User: What surface does this minibinder cover on its target, a DUF2262 domain-containing protein from Bacillales?

Target: MINFEDILHKRLVLSRPLSKNEAEKLNLTNTYFGDEEENSLPKQWFCSIDIEDWKDVEIFVQGNMEKPNEKFIEMAGKILDNFQQHLSRALKYLKEFFPTQEVENYDLSAISFGKLINFDDYLFKGFTIAFIYGDYPYAFQFKVKFKENGWPIGFEGGPL

Starting binder: QPFDIKVETDKDGVVSVTINGKKKELGEYDPDEPPRFWEKDEDGNVIDESILDPETGTIRTERKTEQ

Modelled complex:
């Protein structure tokens, strides 16, 4: 069972910066980009944890240069304490758009907590659950976007 | 060409779909078929239909014919 204390014991570290081009190709939304305007950009703090049968699931928490944001850490604890419910909601949501894809072929790869962008650049507090579907060389990534209340409101998908 | 897709729901429950930067509409749901997405002209007529294949990272688009 995963909870807030497990995240703290994994000692979150600042993620390695990616260039803007690299982040866009990977369809990442809250990744630190280079060293330009470093203090004005949100930072991603991360660790890896095992969740059930999935190994090395990356957990990202938005923050600043000094620490992950405590409210997003609190959100991570709440969501991870009840993770199976949110996982089920994410897979059911993707099934509505891809009804022929088998649920067991989605591999959990990452969960990200922080501010997300929706229509018209509206920012909201929430999280994403990311999956890899398929195998090399044609693996595909899906990121399901949630409001902090635990309901999905959209997704992004693309090749890895 | 690889494809990317973005699906978002606004506060009023309106769903927006974008594929490779172009707005699409979700076609009729069929649990036995891959999802279909439509591009429509200014009059609302469906002018093409897109089928996504995430296993290969590709999109196939068929123009609608009158036949």
């Amino acid at each position: 069972m995963i909870n807030f204390e497990d995240i703290l014991h994994k000692r979150l570290v600042l993620s390695r910066p990616l260039s803007k081009n690299e982040a866009e190709k990977l369809n990442l939304t809250n990744t630190y980009f280079g060293d330009e305007e470093e203090n004005s950009l949100p930072k991603q703090w991360f660790c890896s944890i095992d969740i059930e049968d999935w190994k090395d699931v990356e957990i990202f928490v938005q923050g600043n240069m000094e620490k992950p944001n405590e409210k997003f850490i609190e959100m991570a604890g709440k969501i991870l304490d009840n993770f199976q419910q949110h996982l089920s909601r994410a897979l059911k949501y993707l099934k509505e758009f891809f009804p022929t894809q088998e649920v067991e072929n989605y591999d959990l790869s990452a969960i990200s907590f922080g501010k997300l962008i929706n229509f018209d650049d509206y920012l909201f507090k929430g999280f994403t659950i990311a999956f890899i579907y398929g195998d090399y060389p044609y693996a595909f990534q899906f990121k399901v976007k949630f409001k902090e209340n635990g309901w999905p409101i959209g997704f992004e998908g693309g090749p890895l | 060409q690889p494809f990317d897709i973005k699906v978002e729901t606004d506060k009023d429950g309106v769903v927006s779909v974008t594929i490779n930067g172009k707005k699409k509409e979700l076609g009729e749901y069929d649990p036995d078929e891959p999802p279909r997405f439509w591009e429509k002209d200014e009059d609302g007529n469906v002018i093409d239909e897109s089928i996504l294949d995430p296993e290969t990272g590709t999109i196939r688009t068929e123009r609608k014919t009158e036949q």

Reply: It covers an exposed strand edge and the aromatic patches around it. The binder's first strand pairs with the target's backbone at I153, F155 and G157. Binder side chains reach target F119 in a loop, F97 and F98 at the end of a helix, and Y133, F140 and F142 in strands. All structures and outcomes here are computed, with nothing measured. Each candidate is compared with the template, meaning the best design so far.

User: What does the binder substitution L52D do?

Reply: It gives a predicted loss. L52, on the binder's fourth strand, rests against target F98. The candidate has no reliable pose, but aspartate is probably a poor partner for that ring, since burying its charge means giving up water. The starting design remains the template.

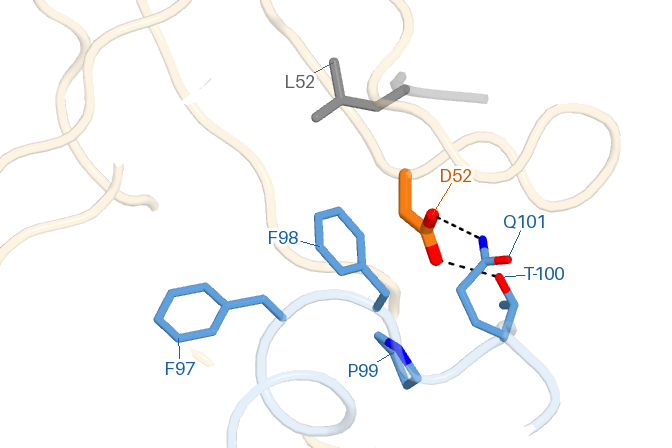
L52D beside target F97, F98 and Q101, with the old side chain gray, the new one orange and target residues blue. The close-ups each come from a single predicted structure, whose polar contacts are dashed; the text follows the consensus of the predictions, so the two can differ.

User: And I5M, in the first strand?

Reply: That is also a predicted loss. Binder I5 lies against target F155 and G157 and shares a backbone hydrogen bond with G157. The methionine version cannot be placed with confidence. Isoleucine's branched side chain favors strand geometry, which flexible methionine may support less well.

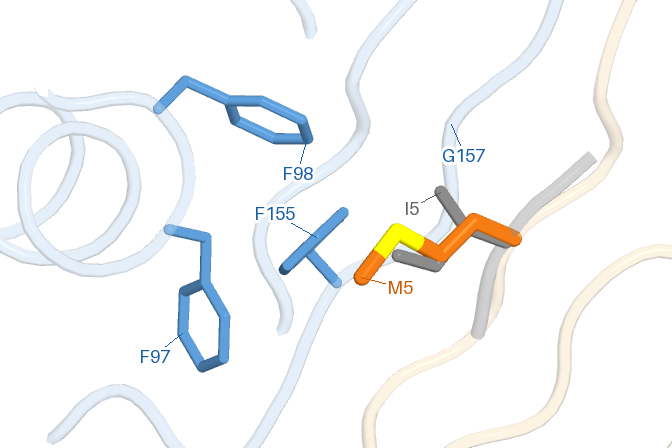
I5M with target F97, F98, F155 and G157.

User: How does F3L/S16T fare?

Reply: The pair brings a predicted loss. In the template, binder loop residue F3 meets target F140, and S16 on the second strand meets target F119. With two substitutions and no trustworthy pose, the cost cannot be assigned to either.

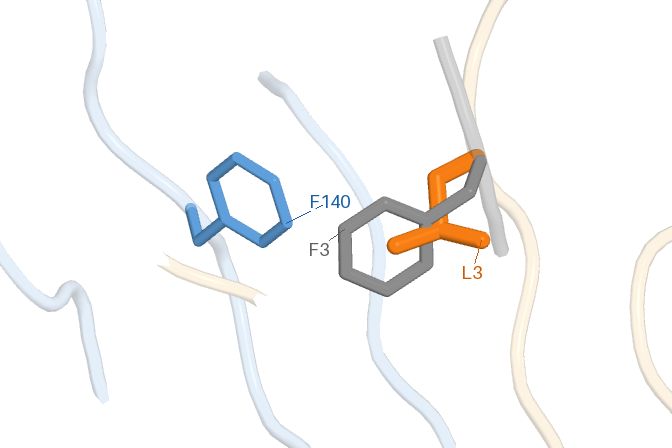
F3L next to target F140.

User: What about T18K?

Reply: This is a predicted gain, and it becomes the template. T18, on the binder's second strand, has no consistent partner, whereas lysine reaches target F119, plausibly by laying its long hydrocarbon stem along the ring. Other contacts shift too. Binder F3 picks up target P159, and binder V15 meets target F97 as binder P35 leaves it. The side chain of binder T9 trades its contacts with target I153 for a hydrogen bond to Y93.

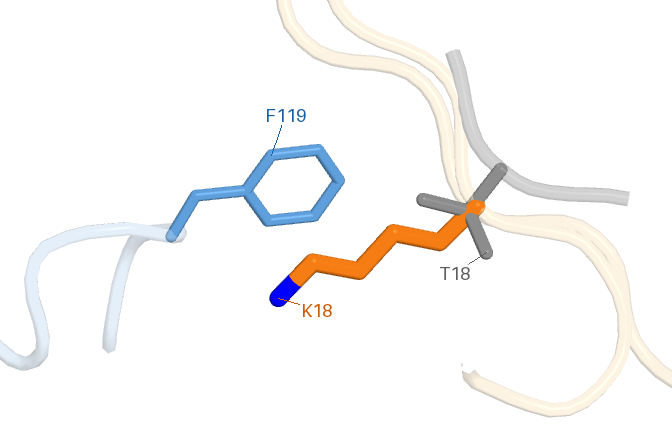
T18K next to target F119.

User: What happens with P34L/L52V?

Reply: Together they yield a predicted gain, and both are carried forward. Binder V52 keeps the contacts that leucine makes in the template, with target F98 and F140, so a smaller hydrophobic residue fits. In a binder loop, L34 grazes target T100 and Q101, where proline has no lasting contact. Meanwhile binder F3 moves from target F140 and P159 to Q141, K143 and E156, and binder E55 stops packing against target Y133. Neither substitution can be credited alone.

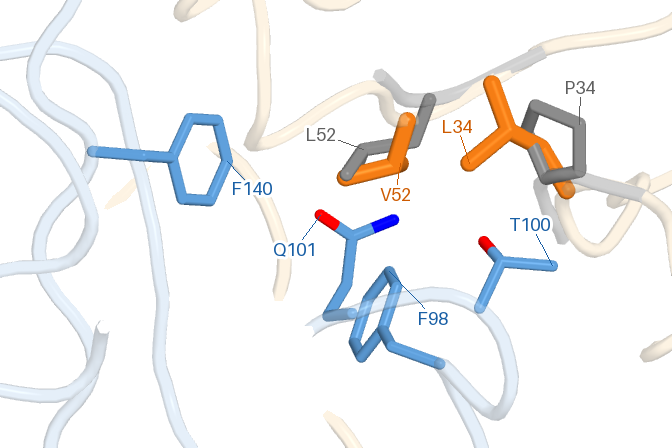
L52V and P34L with target F98, T100, Q101 and F140.

User: What does E55M/G57T give?

Reply: A large predicted loss. Binder E55, in a loop, hydrogen bonds to target Y133, and binder G57, in the fifth strand, pairs with the backbone of target Y138. No dependable pose emerges. Methionine lacks the carboxylate, and threonine may resist a backbone shape that glycine allows, so either could be responsible.

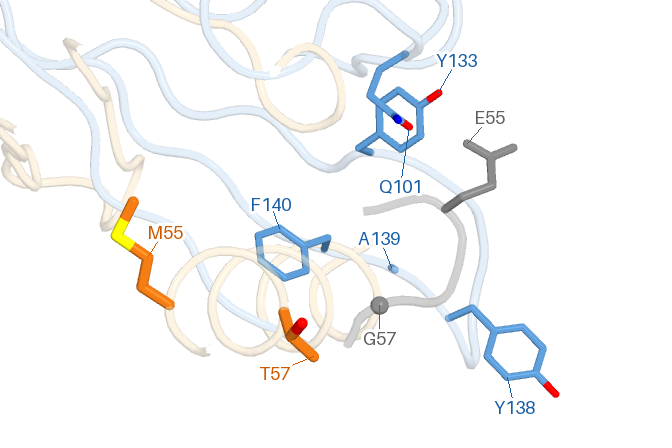
E55M/G57T laid onto the template's pose, near target Y133, Y138 and F140.

User: And E8Q/V17K?

Reply: Here too the predicted loss is large. Binder E8 lies against target N118 and F119, hydrogen bonds to the F119 backbone and forms a salt bridge with target K145. Binder V17, on the second strand, only brushes F119. The candidate's placement is uncertain. Neutral glutamine cannot keep the salt bridge, though the added lysine may matter as well.

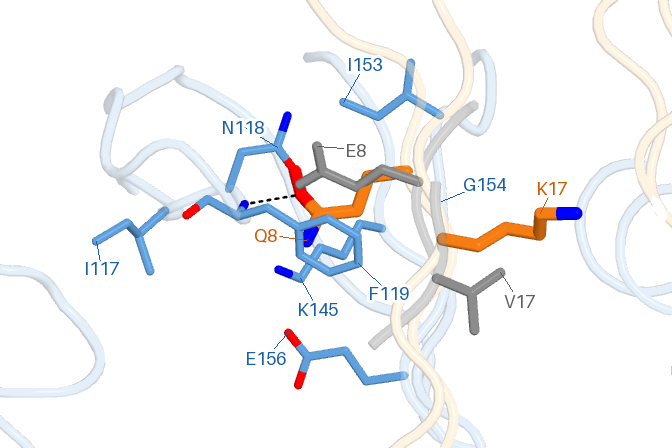
E8Q/V17K near target N118, F119 and K145.

User: How does F3Y/E8I compare?

Reply: It comes out as a predicted loss. Binder I8 still touches target N118 and F119, but loses glutamate's hydrogen bond and salt bridge. Binder F3 sits against target Q141, K143, E156 and G157, while tyrosine merely skims G157, G158 and P159. Both sites give something up, and their shares are unresolved.

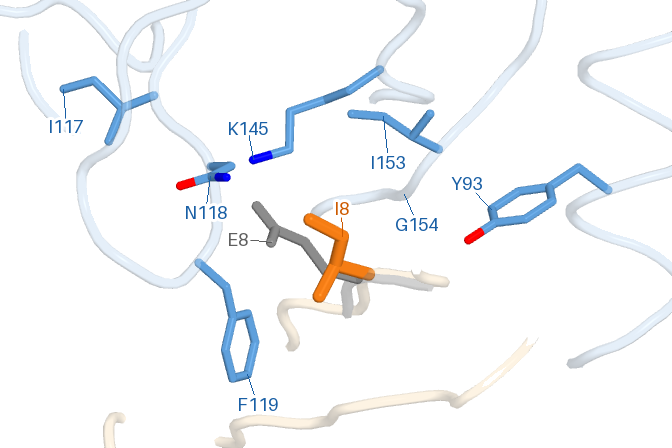
E8I with target N118, F119 and K145.

User: What about V52E by itself?

Reply: A large loss is predicted. Binder E52 keeps target F98 and hydrogen bonds to T100 and Q101, but drops valine's contact with F140. Binder L34, P35 and T58 gain contacts, while F3 leaves target Q141, K143 and E156. Taken with L52D, this suggests that the aromatic patch suits a nonpolar side chain better than an acid, even one that finds hydrogen bonds.

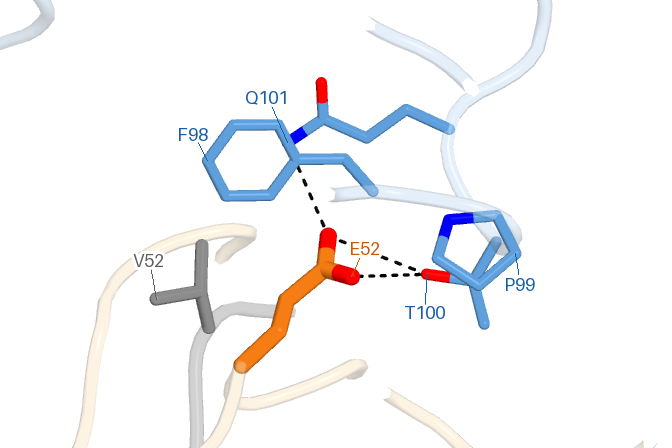
V52E near target F98, T100 and Q101, with the old binder laid onto the new pose.

User: What comes of F3L/P54E?

Reply: The candidate shows a large predicted loss. Binder P54, in a loop, nestles among target F98, Q101, Y133, F140 and F142. Glutamate keeps these neighbors and adds a hydrogen bond to Q101, but its charge may be costly among the rings. Binder L3 shifts from phenylalanine's site to target F140. Binder D4 also loses its backbone bond to target G157, and binder P35 and V52 part from target F97 and F98, respectively. Either substitution could drive this.

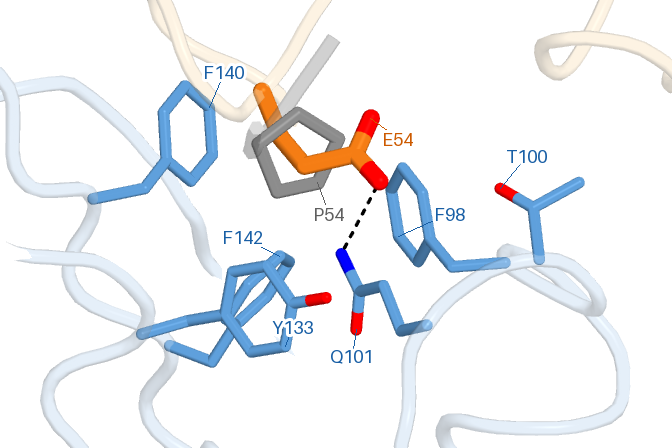
P54E among target F98, Q101, Y133, F140 and F142.

User: And V7F/P54E?

Reply: That pairing produces a large predicted loss. Binder V7 ordinarily touches target F97 and F155 and pairs with the F155 backbone. The candidate adopts a different pose, in which neither F7 nor E54 holds a stable contact. A bulky ring might crowd the paired strands, but its effect cannot be separated from the glutamate's.

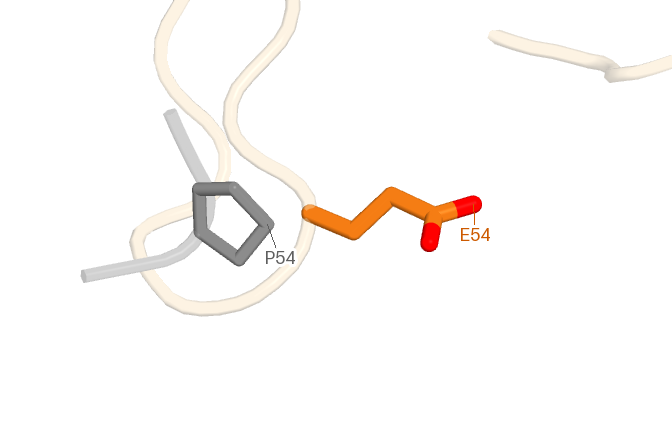
P54E with the old binder laid onto the new pose and no target residue near enough to draw.

User: How does F3H/S16F do?

Reply: The prediction is a large loss. No convincing pose shows what becomes of binder F3's contacts around target K143 and E156, or of binder S16's with target F119. Histidine is more polar than phenylalanine, and a ring at position 16 needs far more room than serine. Both are possible causes.

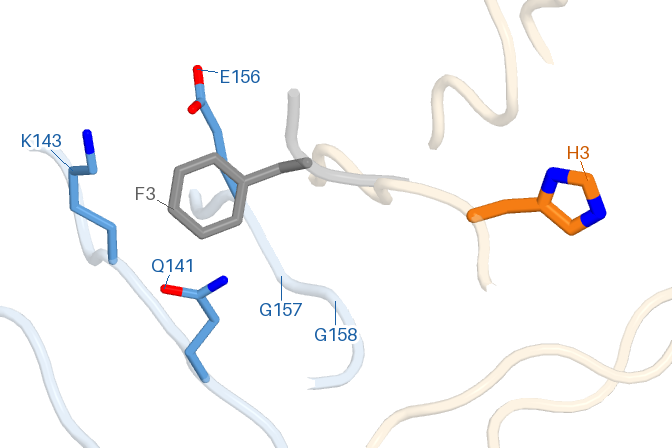
F3H laid onto the template's pose, beside target Q141, K143, E156 and G157.

User: What about K6R/K18I?

Reply: It registers a large predicted loss. Binder R6 touches target F119 and E156, as lysine does, and binder I18 still meets F119. Farther away, binder T9 stops packing against target Y93 and binder L26 leaves target F97. These modest changes do not readily explain the size of the loss.

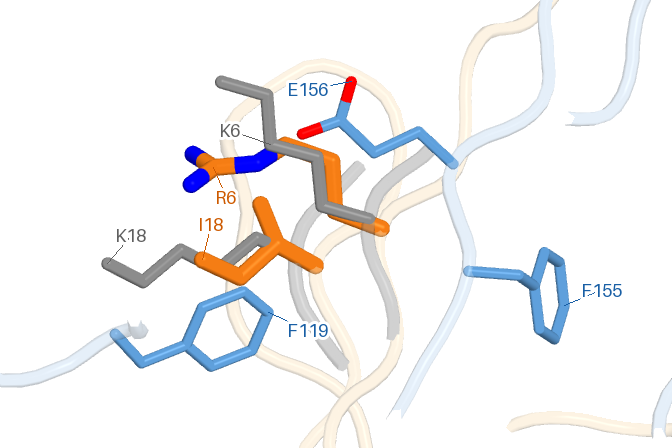
K6R/K18I with target F119, F155 and E156.

User: What follows from F3L/V17M?

Reply: A large predicted loss follows. Binder M17 exchanges valine's faint contact with target F119 for packing against F97, and binder L3 and I5 settle against target F140. However, binder D4 loses its backbone bond to target G157, and binder V52 and P54 lose target F140 and Y133, respectively. The move at position 3 and the missing backbone bond echo F3L/P54E, which hints at the leucine without isolating it.

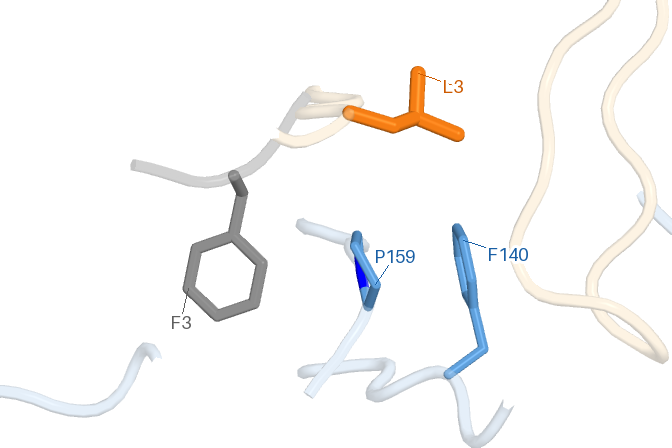
F3L near target F140 and P159, with the old binder laid onto the new pose.

User: And Q1M/D32L?

Reply: The result is a predicted gain, so both join the template. At the binder's N terminus, M1 lightly touches target Q141, where glutamine has no regular partner. In a binder loop, L32 brushes target T100 just as aspartate does. Both positions become more hydrophobic, but such marginal contacts leave the gain unexplained.

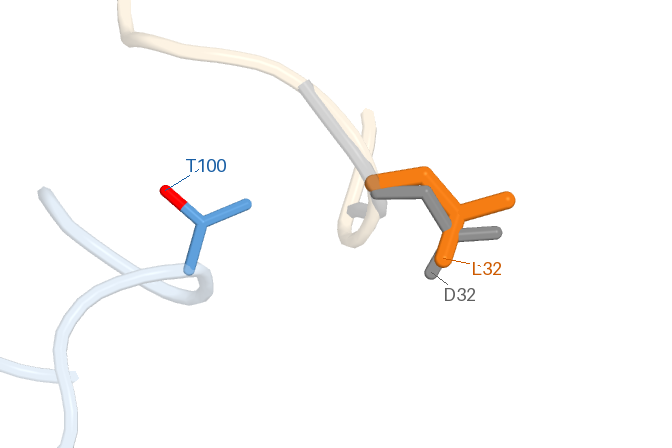
D32L next to target T100.

User: What does F3K do alone?

Reply: It leads to a predicted loss. Lysine gives up the ring's packing against target Q141, K143, E156 and G157, and only skirts G157, G158 and P159, much as tyrosine does. A new hydrogen bond from binder Y29 to the backbone of target E96 does not make up the difference. Phenylalanine's flat, wholly nonpolar ring seems to fit this site particularly well.

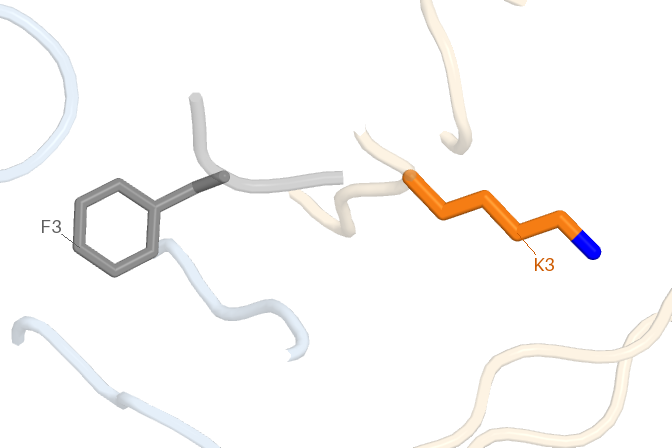
F3K with the old binder laid onto the new pose and no target residue within drawing range.

User: How about P54A?

Reply: Alanine gives a predicted loss. It retains target Y133, F140 and F142 but lacks proline's contacts with F98 and Q101. The proline ring probably helps by spanning this patch without a charge, and it may also stiffen the binder's loop.

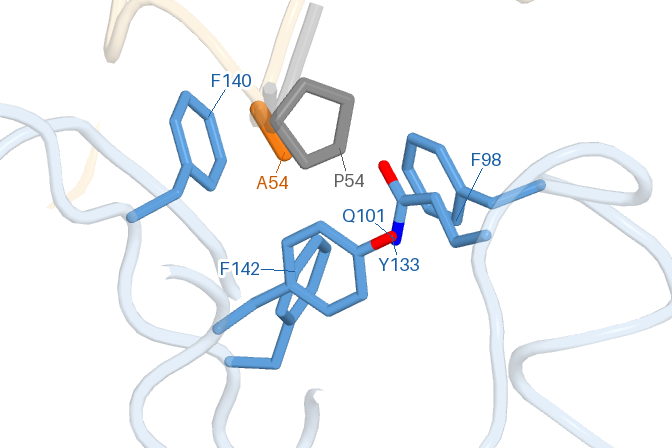
P54A among target F98, Q101, Y133, F140 and F142.

User: And K18I/P31L?

Reply: This pair carries a large predicted loss. In the template, binder K18 lies on target F119, and binder loop residue P31 grazes target P99 and T100. The candidate cannot be positioned reliably. Both candidates containing K18I fare poorly, consistent with a preference for lysine, but each has a second substitution, and removing this proline could loosen the loop.

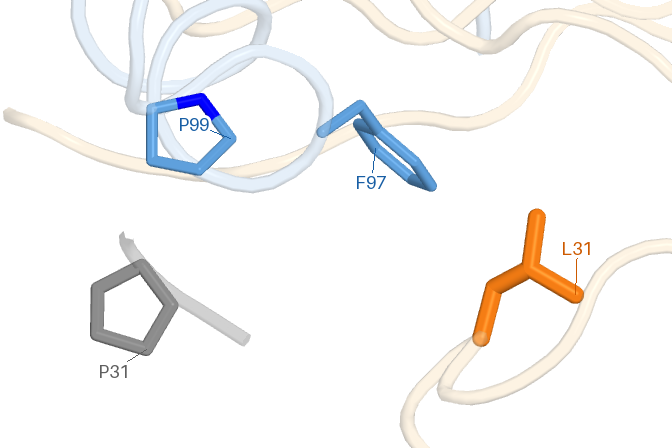
P31L laid onto the template's pose, near target F97 and P99.

User: Which design ranks highest overall?

Reply: The one carrying Q1M/T18K/D32L/P34L/L52V, with a large predicted gain over the start and a confidently modelled interface.

Its sequence: MPFDIKVETDKDGVVSVKINGKKKELGEYDPLELPRFWEKDEDGNVIDESIVDPETGTIRTERKTEQ

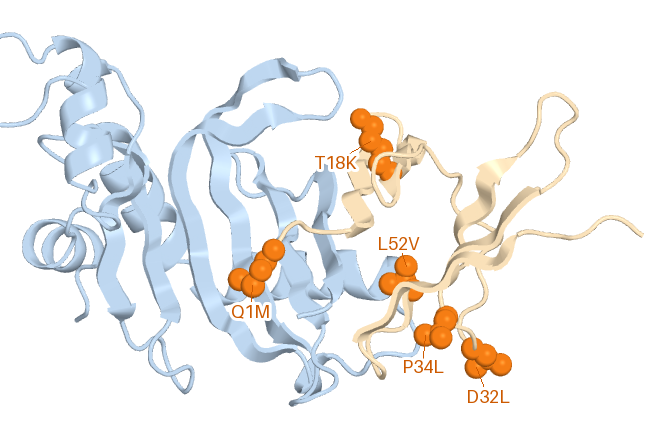
The whole final complex, with the target pale blue, the binder pale orange and side chains that differ from the start as orange spheres.

User: So what does this target want from a binder?

Reply: The predictions favor a strand that pairs with the target's exposed edge, through backbone bonds from binder D4, I5, V7 and T9 to target G157, F155 and I153. Along it, they favor branched hydrophobic residues at positions 5 and 7 and glutamate at 8, facing target K145, although the evidence for 7 and 8 comes from paired substitutions. Binder K6, E8, S16 and K18 gather around target F119, with lysine preferred over threonine at 18.

At the aromatic patch around target F98 and F140, the favored side chains are compact and nonpolar: valine or leucine at binder position 52 and proline at 54. Beside them, binder E55 hydrogen bonds to target Q101 and Y133. Phenylalanine is favored at binder position 3, where every candidate with a replacement ranks lower.

The predictions argue against acids at 52, methionine at 5, lysine at 3 and alanine at 54. Less directly, they also discourage glutamate at 54, isoleucine at 18 and bulky rings at 7 or 16.